# A helical minibinder for UPF0102 protein GYA62_07950

A binder at this site had to fit helices against strands that mix hydrocarbon side chains with hydroxyls, charges and backbone polar groups. Covering such a surface displaces water, and any polar group buried along the way needs a new partner. The target was UPF0102 protein GYA62_07950 from Bacteroidota, possibly a single domain of it. All structures were modeled, and every binding outcome was predicted from a computed interface score, with nothing measured.

Target sequence: MNNSSHLDLGKRGEQIAVSYLVEKEYEIVETRWKHKHKEIDIIAKKNRTLVVVEVKTRSDNKYTQPEDAVDIKKQRFLTEAIEAFIQNYVDFDEIRFDIIAILLKQNEYTIYHIENAFEPV

Starting binder, 86 residues: QSEEEVFSRLDLLFVLLSFIEDNKIEVTSKESMKAAIEQYKAETSDEVVVSRLSGLSESEIQDKFEGHQFAKINNLSVDELREFLR

Computed backbone of the complex, before any changes:
Amino acid sequence: MNNSSHLDLGKRGEQIAVSYLVEKEYEIVETRWKHKHKEIDIIAKKNRTLVVVEVKTRSDNKYTQPEDAVDIKKQRFLTEAIEAFIQNYVDFDEIRFDIIAILLKQNEYTIYHIENAFEPV
Amino acid sequence: QSEEEVFSRLDLLFVLLSFIEDNKIEVTSKESMKAAIEQYKAETSDEVVVSRLSGLSESEIQDKFEGHQFAKINNLSVDELREFLR
Repeated sequence: MNNSSHLDLGKRGEQIAVSYLVEKEYEIVETRWKHKHKEIDIIAKKNRTLVVVEVKTRSDNKYTQPEDAVDIKKQRFLTEAIEAFIQNYVDFDEIRFDIIAILLKQNEYTIYHIENAFEPV
Repeated sequence: QSEEEVFSRLDLLFVLLSFIEDNKIEVTSKESMKAAIEQYKAETSDEVVVSRLSGLSESEIQDKFEGHQFAKINNLSVDELREFLR
């Protein structure tokens, strides 16, 4: 465990999402892939589909802030970023954008995987 | 201006779950979710919603059921789920 005794909420959510995707037989291609000064949370692959995953994590004792939304600006960023990524990664037939929602409770979590949450913009 | 808003797959989830909530429909399985979808199709005059609901595959219906379960397990209203997922 790193010397931070508390992983931030987002990192814990991403770790859960990675484990979930692996269990569902996705290949993890990249995590926290940087483009300009932002990043894609997870790039995964299943069969011939390259999947851009945005992970949304909340805890019981904290409500979601509006600035964390997957709004049109975020959707445009994700589209632009994956288009840059695939200039050097060609082993796929299609691209899909998913959301994985995670709500953390004290000793457990619930997870909802939304396939095809939005189209490219 | 109008091109900024598109009826997304998330929007379909939210209108379906709102119908279920508003009509107090009990959904406990994929099968009862399918029944709720058919009820909504029969009661709404919104042709876009009917078309989108009619096009759902079995796996997409399962995904809608899982979204319903996620909201219920976490005591989230549809509005709260919408805010969480946006």

Helices 1, 4 and 5 of the binder faced the target. Each variant was made from the running best, initially this design, and compared with it. Changes always refer to binder residues.

## Helix 4 against the strands

Glu4Val with Asn74Tyr sent computed binding sharply down. Glu4, in a loop, had no lasting target contact, while Asn74 on helix 4 rested on the target's Leu103 and hydrogen-bonded to its Thr110. The variant could not be placed reliably. A bulky phenol may not fit where the small amide did, though the two changes were not separated.

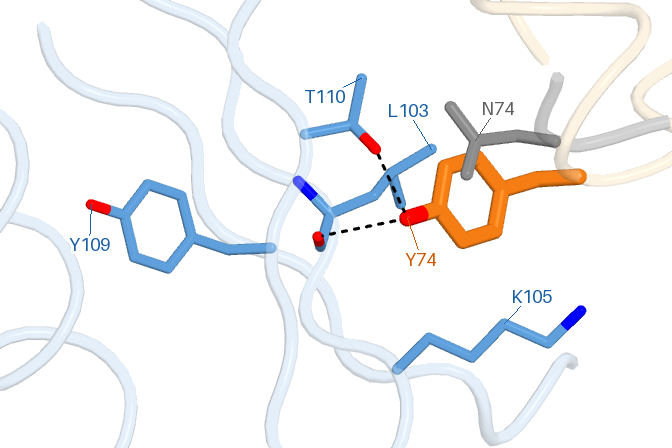
Asn74Tyr near the target's Leu103, Lys105 and Thr110, with the old side chain gray, the new one orange and target residues blue. The close-ups each come from a single predicted structure, whose polar contacts are dashed; the text counts only contacts that most of the models share.

Glu66Leu and Ile73Asn, both on helix 4, underperformed in silico. Leucine lay against the target's Tyr112 as glutamate had. Ile73 had grazed the target's Lys105 and Thr110, and asparagine grazed only Lys105. Such small differences in contact did not clearly explain the decline.

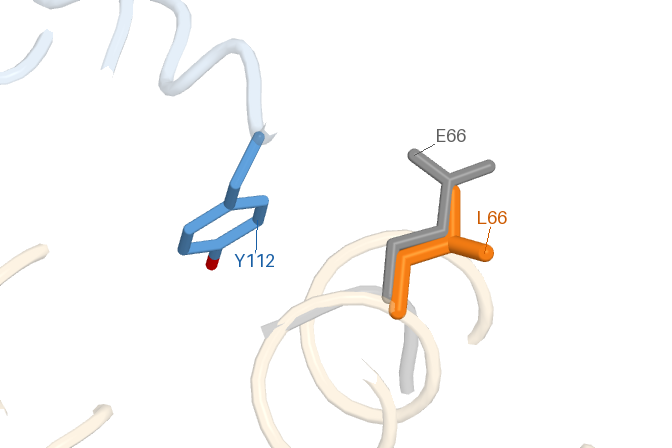
Glu66Leu beside the target's Tyr112.

With Phe70Val and Asn74Arg, predicted affinity was much lower. The Phe70 ring on helix 4 had covered the target's Ala101, Leu103, Thr110, Ile111 and Tyr112. No dependable binding mode remained. Valine was probably too small for that patch, and arginine put a long, charged chain in place of the amide that bonded to target Thr110.

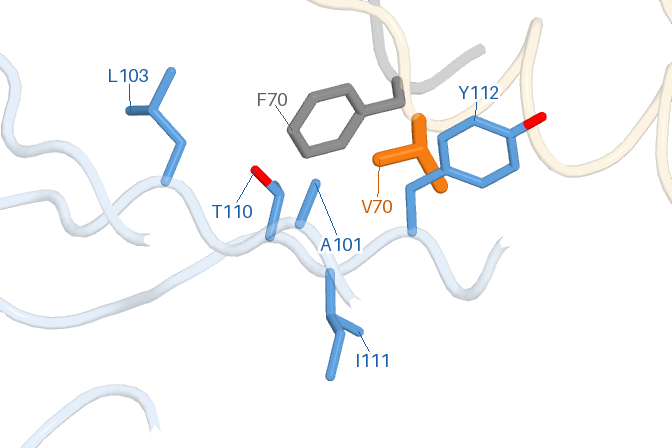
Phe70Val, overlaid on the earlier pose, with the target's Ala101, Leu103, Thr110, Ile111 and Tyr112.

## Helix 1 and its neighbors

Leu10Thr plus Glu83Tyr was predicted to destabilize the complex severely. Leu10 on helix 1 had met the target's Ile114, whereas Glu83 on helix 5 only brushed the target's Thr64. The variant's placement was uncertain. Shortening a nonpolar contact and adding a hydroxyl was a plausible cause, but the new tyrosine could also have interfered.

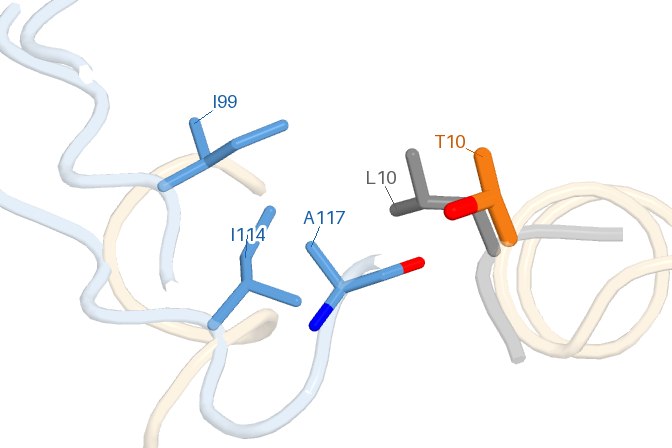
Leu10Thr, overlaid on the earlier pose, near the target's Ile99, Ile114 and Ala117.

The variant carrying Leu13Met and Phe70His was far inferior by the score. Leu13 on helix 1 and Phe70 had both leaned on the target's Tyr112, and no trustworthy complex emerged once they were replaced. Histidine is smaller and more polar than phenylalanine, so it may have suited the largely nonpolar patch poorly. Methionine's share was unknown.

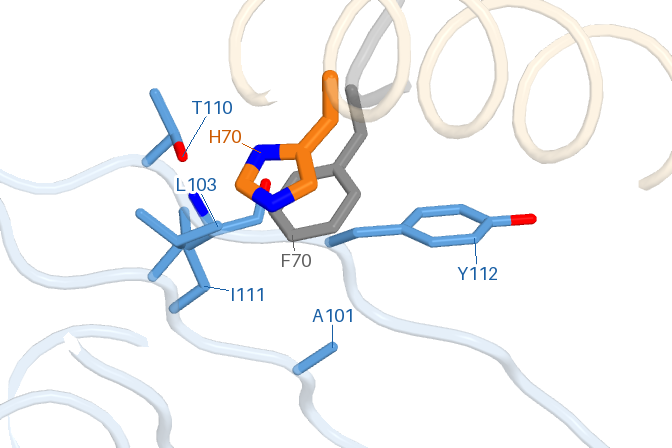
Phe70His, overlaid on the earlier pose, with the target's Leu103, Thr110 and Tyr112.

Arg9Thr with Val48Leu raised computed binding, and both changes were carried into the new running best. On helix 1, Arg9 had lain against the target's Asn116, whereas threonine met the neighboring Ala117. A compact side chain may have fitted this target loop more easily. Position 48 on helix 3 had no persistent target contact either way, but it could have contributed through the binder's fold.

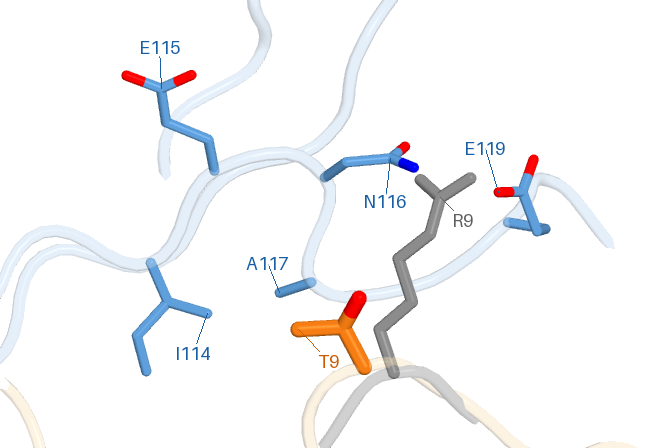
Arg9Thr beside the target's Glu115, Asn116 and Ala117.

## Polar contacts of helix 4 and the helix 5 patch

Gly67Met and Asn74Gln underperformed badly in silico. Gly67 on helix 4 had just reached the target's Tyr112, and Asn74 had supplied the hydrogen bond to its Thr110. The pair left no credible pose. Methionine may have crowded a space where glycine needed almost none, or glutamine's extra methylene may have put the amide out of position.

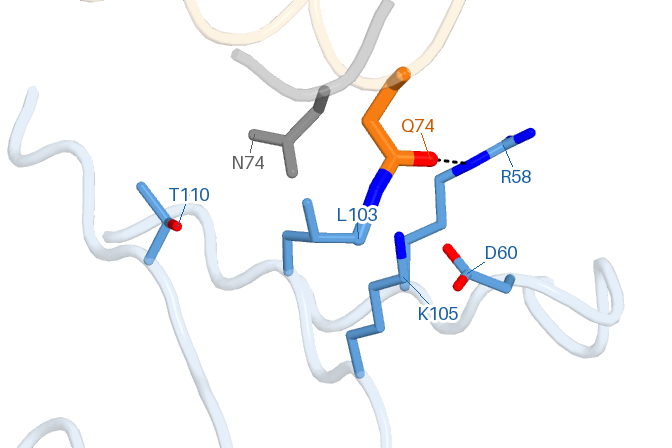
Asn74Gln near the target's Leu103, Lys105 and Thr110.

Predicted affinity was far lower for Phe84Gln with Leu85Gln, on helix 5. Phe84 had nestled against the target's Lys56, Thr57, Arg58, Ala101 and Ile102, and Leu85 against its Ile114. The variant did not settle convincingly on the target. Amides are costly to pull out of water, which probably made them poor substitutes for this hydrophobic pair.

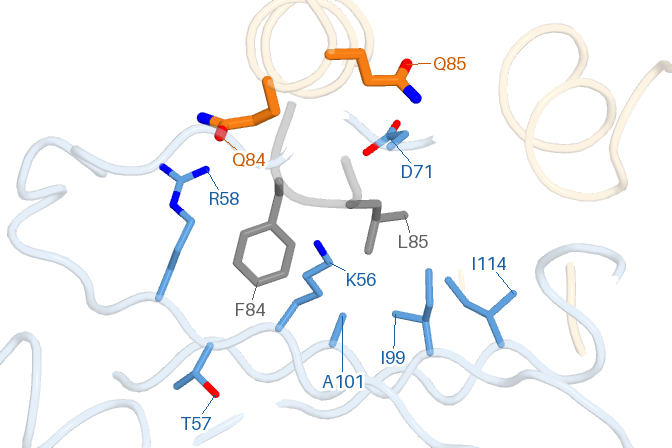
Phe84Gln and Leu85Gln, overlaid on the earlier pose, with the target's Lys56, Arg58, Ala101 and Ile114.

Computed binding fell steeply with Asp63Asn and Asn74Thr. Both original helix 4 residues had made hydrogen bonds, Asp63 in a backbone-mediated link to the target's Tyr112 and Asn74 to its Thr110. No reliable structure showed whether either survived. Asparagine keeps aspartate's shape without its charge, and threonine has less reach than asparagine, so either change could have disturbed the pairing.

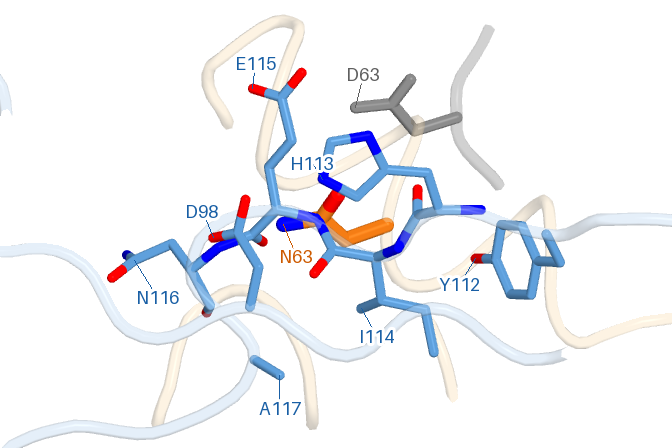
Asp63Asn, overlaid on the earlier pose, near the target's Tyr112, His113 and Glu115.

Thr9Glu together with Phe84Asp was predicted to destabilize the complex greatly. Acids replaced the threonine beside target Ala117 and the ring beside target Lys56 and Arg58, and the binding mode became uncertain. Those basic neighbors might seem to invite aspartate, but lysine and arginine also have hydrocarbon stems that a ring can cover. Losing that cover may have outweighed any attraction, although Glu9 could share the blame.

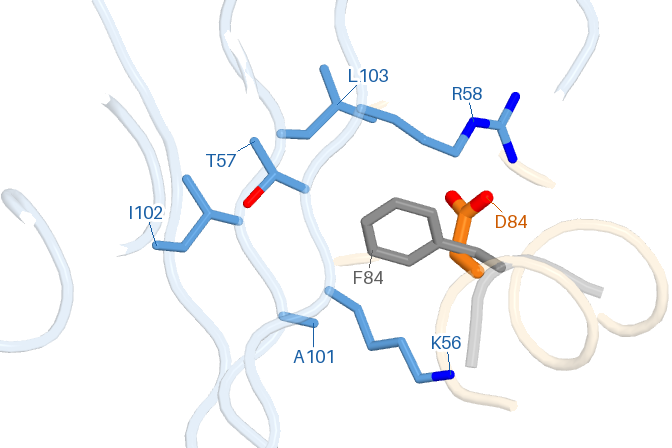
Phe84Asp, overlaid on the earlier pose, with the target's Lys56, Thr57, Arg58 and Ala101.

## Around Phe70 and Leu85

Phe70Leu with Glu80Gln scored as far inferior. Glu80 on helix 5 had no regular target contact, which made the loss of the ring spanning target Ala101 to Tyr112 the likelier cause. The complex could not be modeled with confidence. Leucine preserved nonpolar character, suggesting that size and flatness also mattered here.

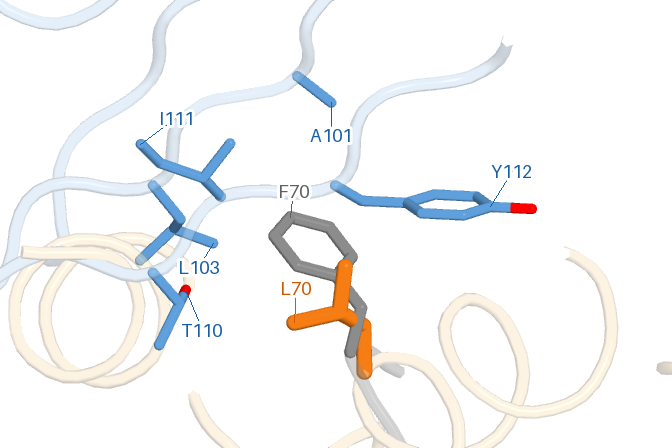
Phe70Leu, overlaid on the earlier pose, with the target's Ala101, Leu103 and Tyr112.

For Leu13Ile and Phe70Ile, predicted affinity was again much lower. Both changes altered side chains touching the target's Tyr112, and no dependable pose resulted. Isoleucine branches close to the backbone and is less comfortable in a helix than leucine, which may have compounded the missing ring.

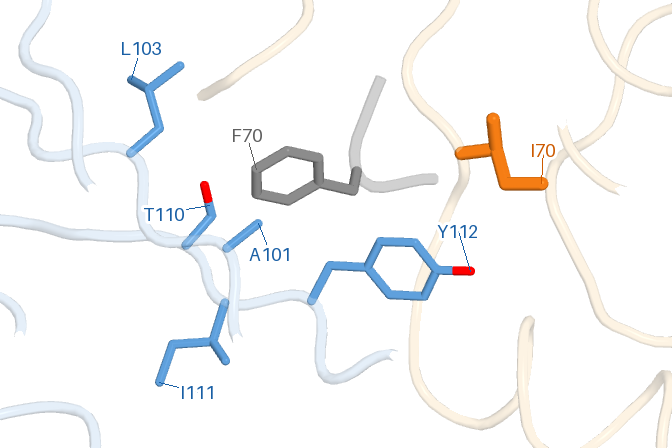
Phe70Ile, overlaid on the earlier pose, with the target's Leu103, Ile111 and Tyr112.

Phe70Ile paired with Ile73Leu drove computed binding far down. Here the contacts could be read. Ile70 still touched the target's Thr110 and Tyr112 but no longer reached Ala101, Leu103 or Ile111, and Leu73 lost the faint contacts with target Lys105 and Thr110. The binder's Phe84 picked up target Leu103, but its Asn74 lost the hydrogen bond to Thr110. The ring may therefore have helped position neighboring contacts as well as making its own.

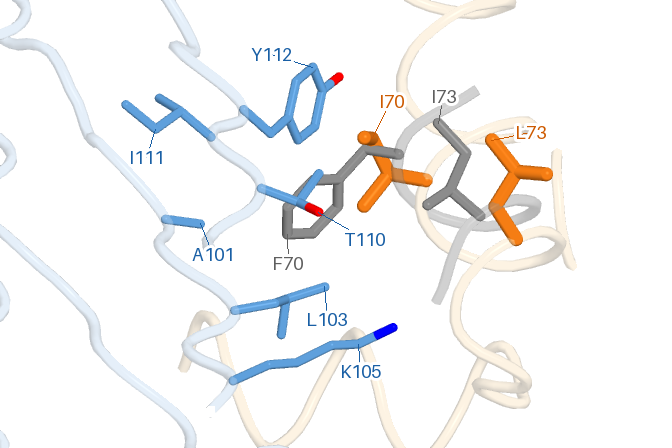
Phe70Ile and Ile73Leu with the target's Leu103, Lys105, Thr110 and Tyr112.

Leu10Lys and Leu85Phe underperformed by a wide margin in silico. The original leucines had converged on the target's Ile114 from helices 1 and 5, and the variant had no convincing placement. Lysine brought a charge to a nonpolar contact and phenylalanine brought extra bulk, either of which could have spoiled the fit.

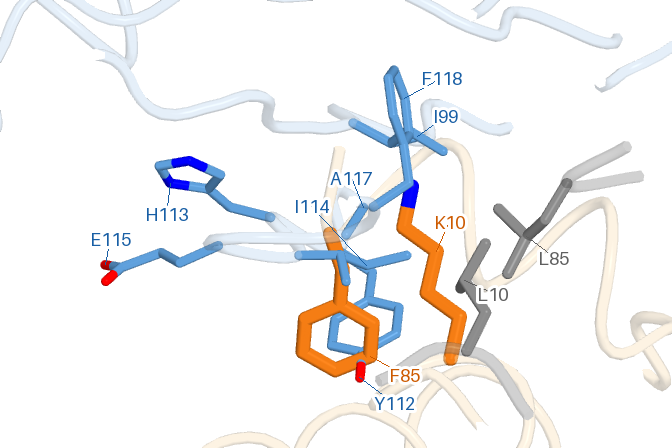
Leu85Phe and Leu10Lys, overlaid on the earlier pose, around the target's Ile99, Ile114 and Ala117.

The combination of Glu66Asp and Phe70Tyr was inferior by the score. Asp66 stayed against the target's Tyr112. Tyr70 kept target Thr110, Ile111 and Tyr112 and hydrogen-bonded to the backbone of Leu103, but gave up the nonpolar contacts with Ala101 and Leu103. The binder's Leu85 also reached target Tyr112. The decline was smaller than with other replacements of Phe70, consistent with a preference for a six-membered ring, and the shorter Asp66 may have caused some of it.

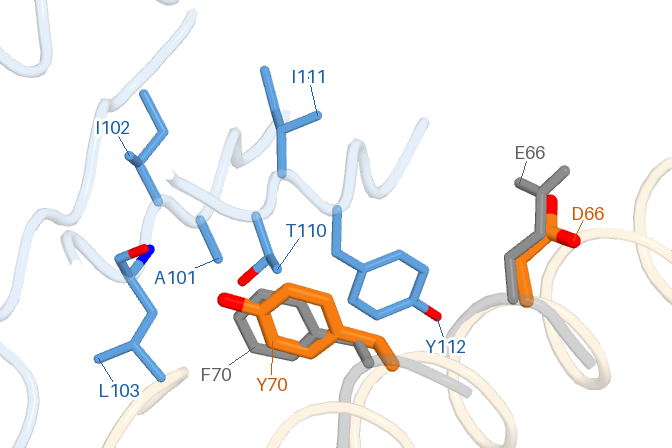
Phe70Tyr and Glu66Asp with the target's Ala101, Leu103, Thr110 and Tyr112.

## The flanks of the site

Leu10Ala with Ile73Val was predicted to destabilize the complex substantially. Alanine lost the target's Ile114 and merely skimmed its Ala117, while valine no longer held the light contacts with target Lys105 and Thr110. The binder shifted, and its Phe84 came away from target Thr57. Trimming both side chains apparently removed support for the original pose.

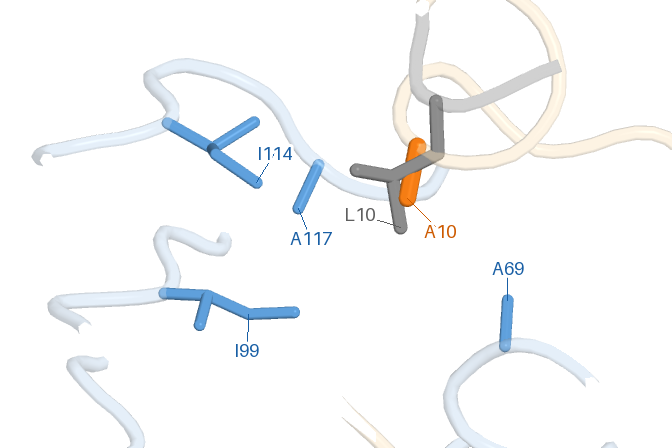
Leu10Ala near the target's Ile99, Ile114 and Ala117.

Val27Ile and Ser59Lys outperformed the running best in silico, and both were kept. Ser59 on helix 4 had made no lasting target contact, but lysine formed a salt bridge with the target's Glu115. That acid had lain close to the binder's own Asp63, so a positive charge may also have eased repulsion. Loop position 27 had no stable target contact before or after. The salt bridge was the likelier explanation, though it was not tested alone.

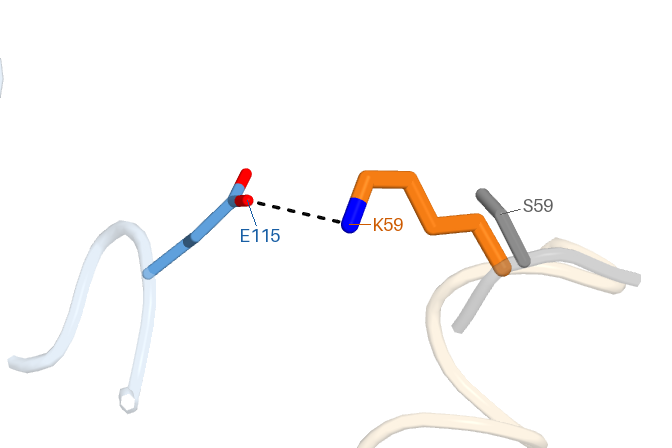
Ser59Lys beside the target's Glu115.

With Ser2Asp and Glu66Ser, computed binding dropped a long way. Ser2, in a loop, had no consistent target contact, while Glu66 had rested against the target's Tyr112. The variant could not be positioned reliably. Serine may have been too short to maintain that contact, since leucine and aspartate had both kept it in variants that lost less. An effect of Asp2 could not be excluded.

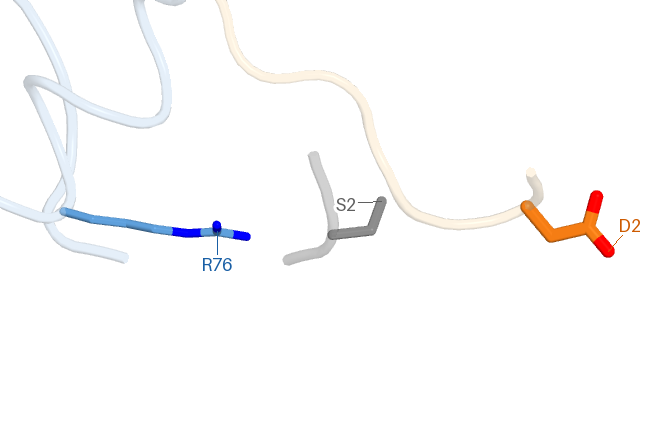
Ser2Asp, overlaid on the earlier pose, with the target's Arg76.

## The whole interface

The best design overall carried Arg9Thr, Val27Ile, Val48Leu and Ser59Lys. Its predicted affinity was far higher than that of the starting binder, and its interface was modeled with confidence. In this model Thr9 also hydrogen-bonded to the backbone of target Asn116, and the binder's terminal Arg86 hydrogen-bonded to target Lys56 and Ala69.

Final sequence: QSEEEVFSTLDLLFVLLSFIEDNKIEITSKESMKAAIEQYKAETSDELVVSRLSGLSEKEIQDKFEGHQFAKINNLSVDELREFLR

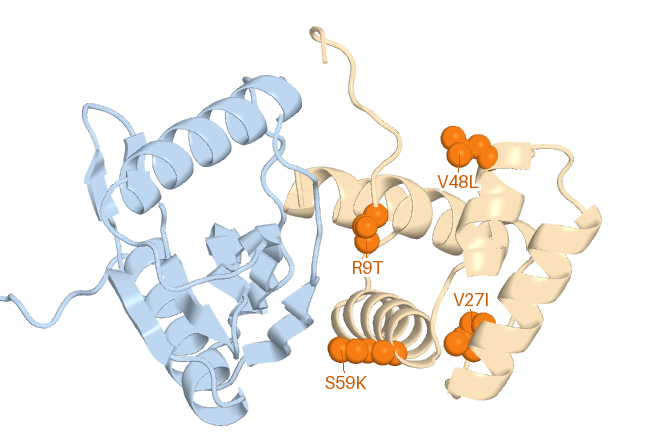
The final complex, with the target pale blue, the binder pale orange and side chains that differ from the start as orange spheres.

Because every variant held two changes, the preferences at single positions remained inferences. The predictions favored a hydrophobic center: binder Phe70 across the target strands near Leu103 and Tyr112, Phe84 against the target's Lys56 to Arg58 stretch, Leu10 and Leu85 on target Ile114, and Leu13 on target Tyr112. Around it, they favored keeping the binder's Asn74 for target Thr110, and its Asp63 and Glu66 for target Tyr112. At the edge, they favored a compact threonine at binder position 9 and a lysine at 59 facing target Glu115.

The predictions argued against shrinking the phenylalanines or Leu10, putting polar or charged groups into the hydrophobic center, replacing Asn74 even with similar residues, and adding bulk at Gly67 or Leu85. Computed gains came from variants that left the center intact and adjusted the contacts with the target loop from Glu115 to Ala117.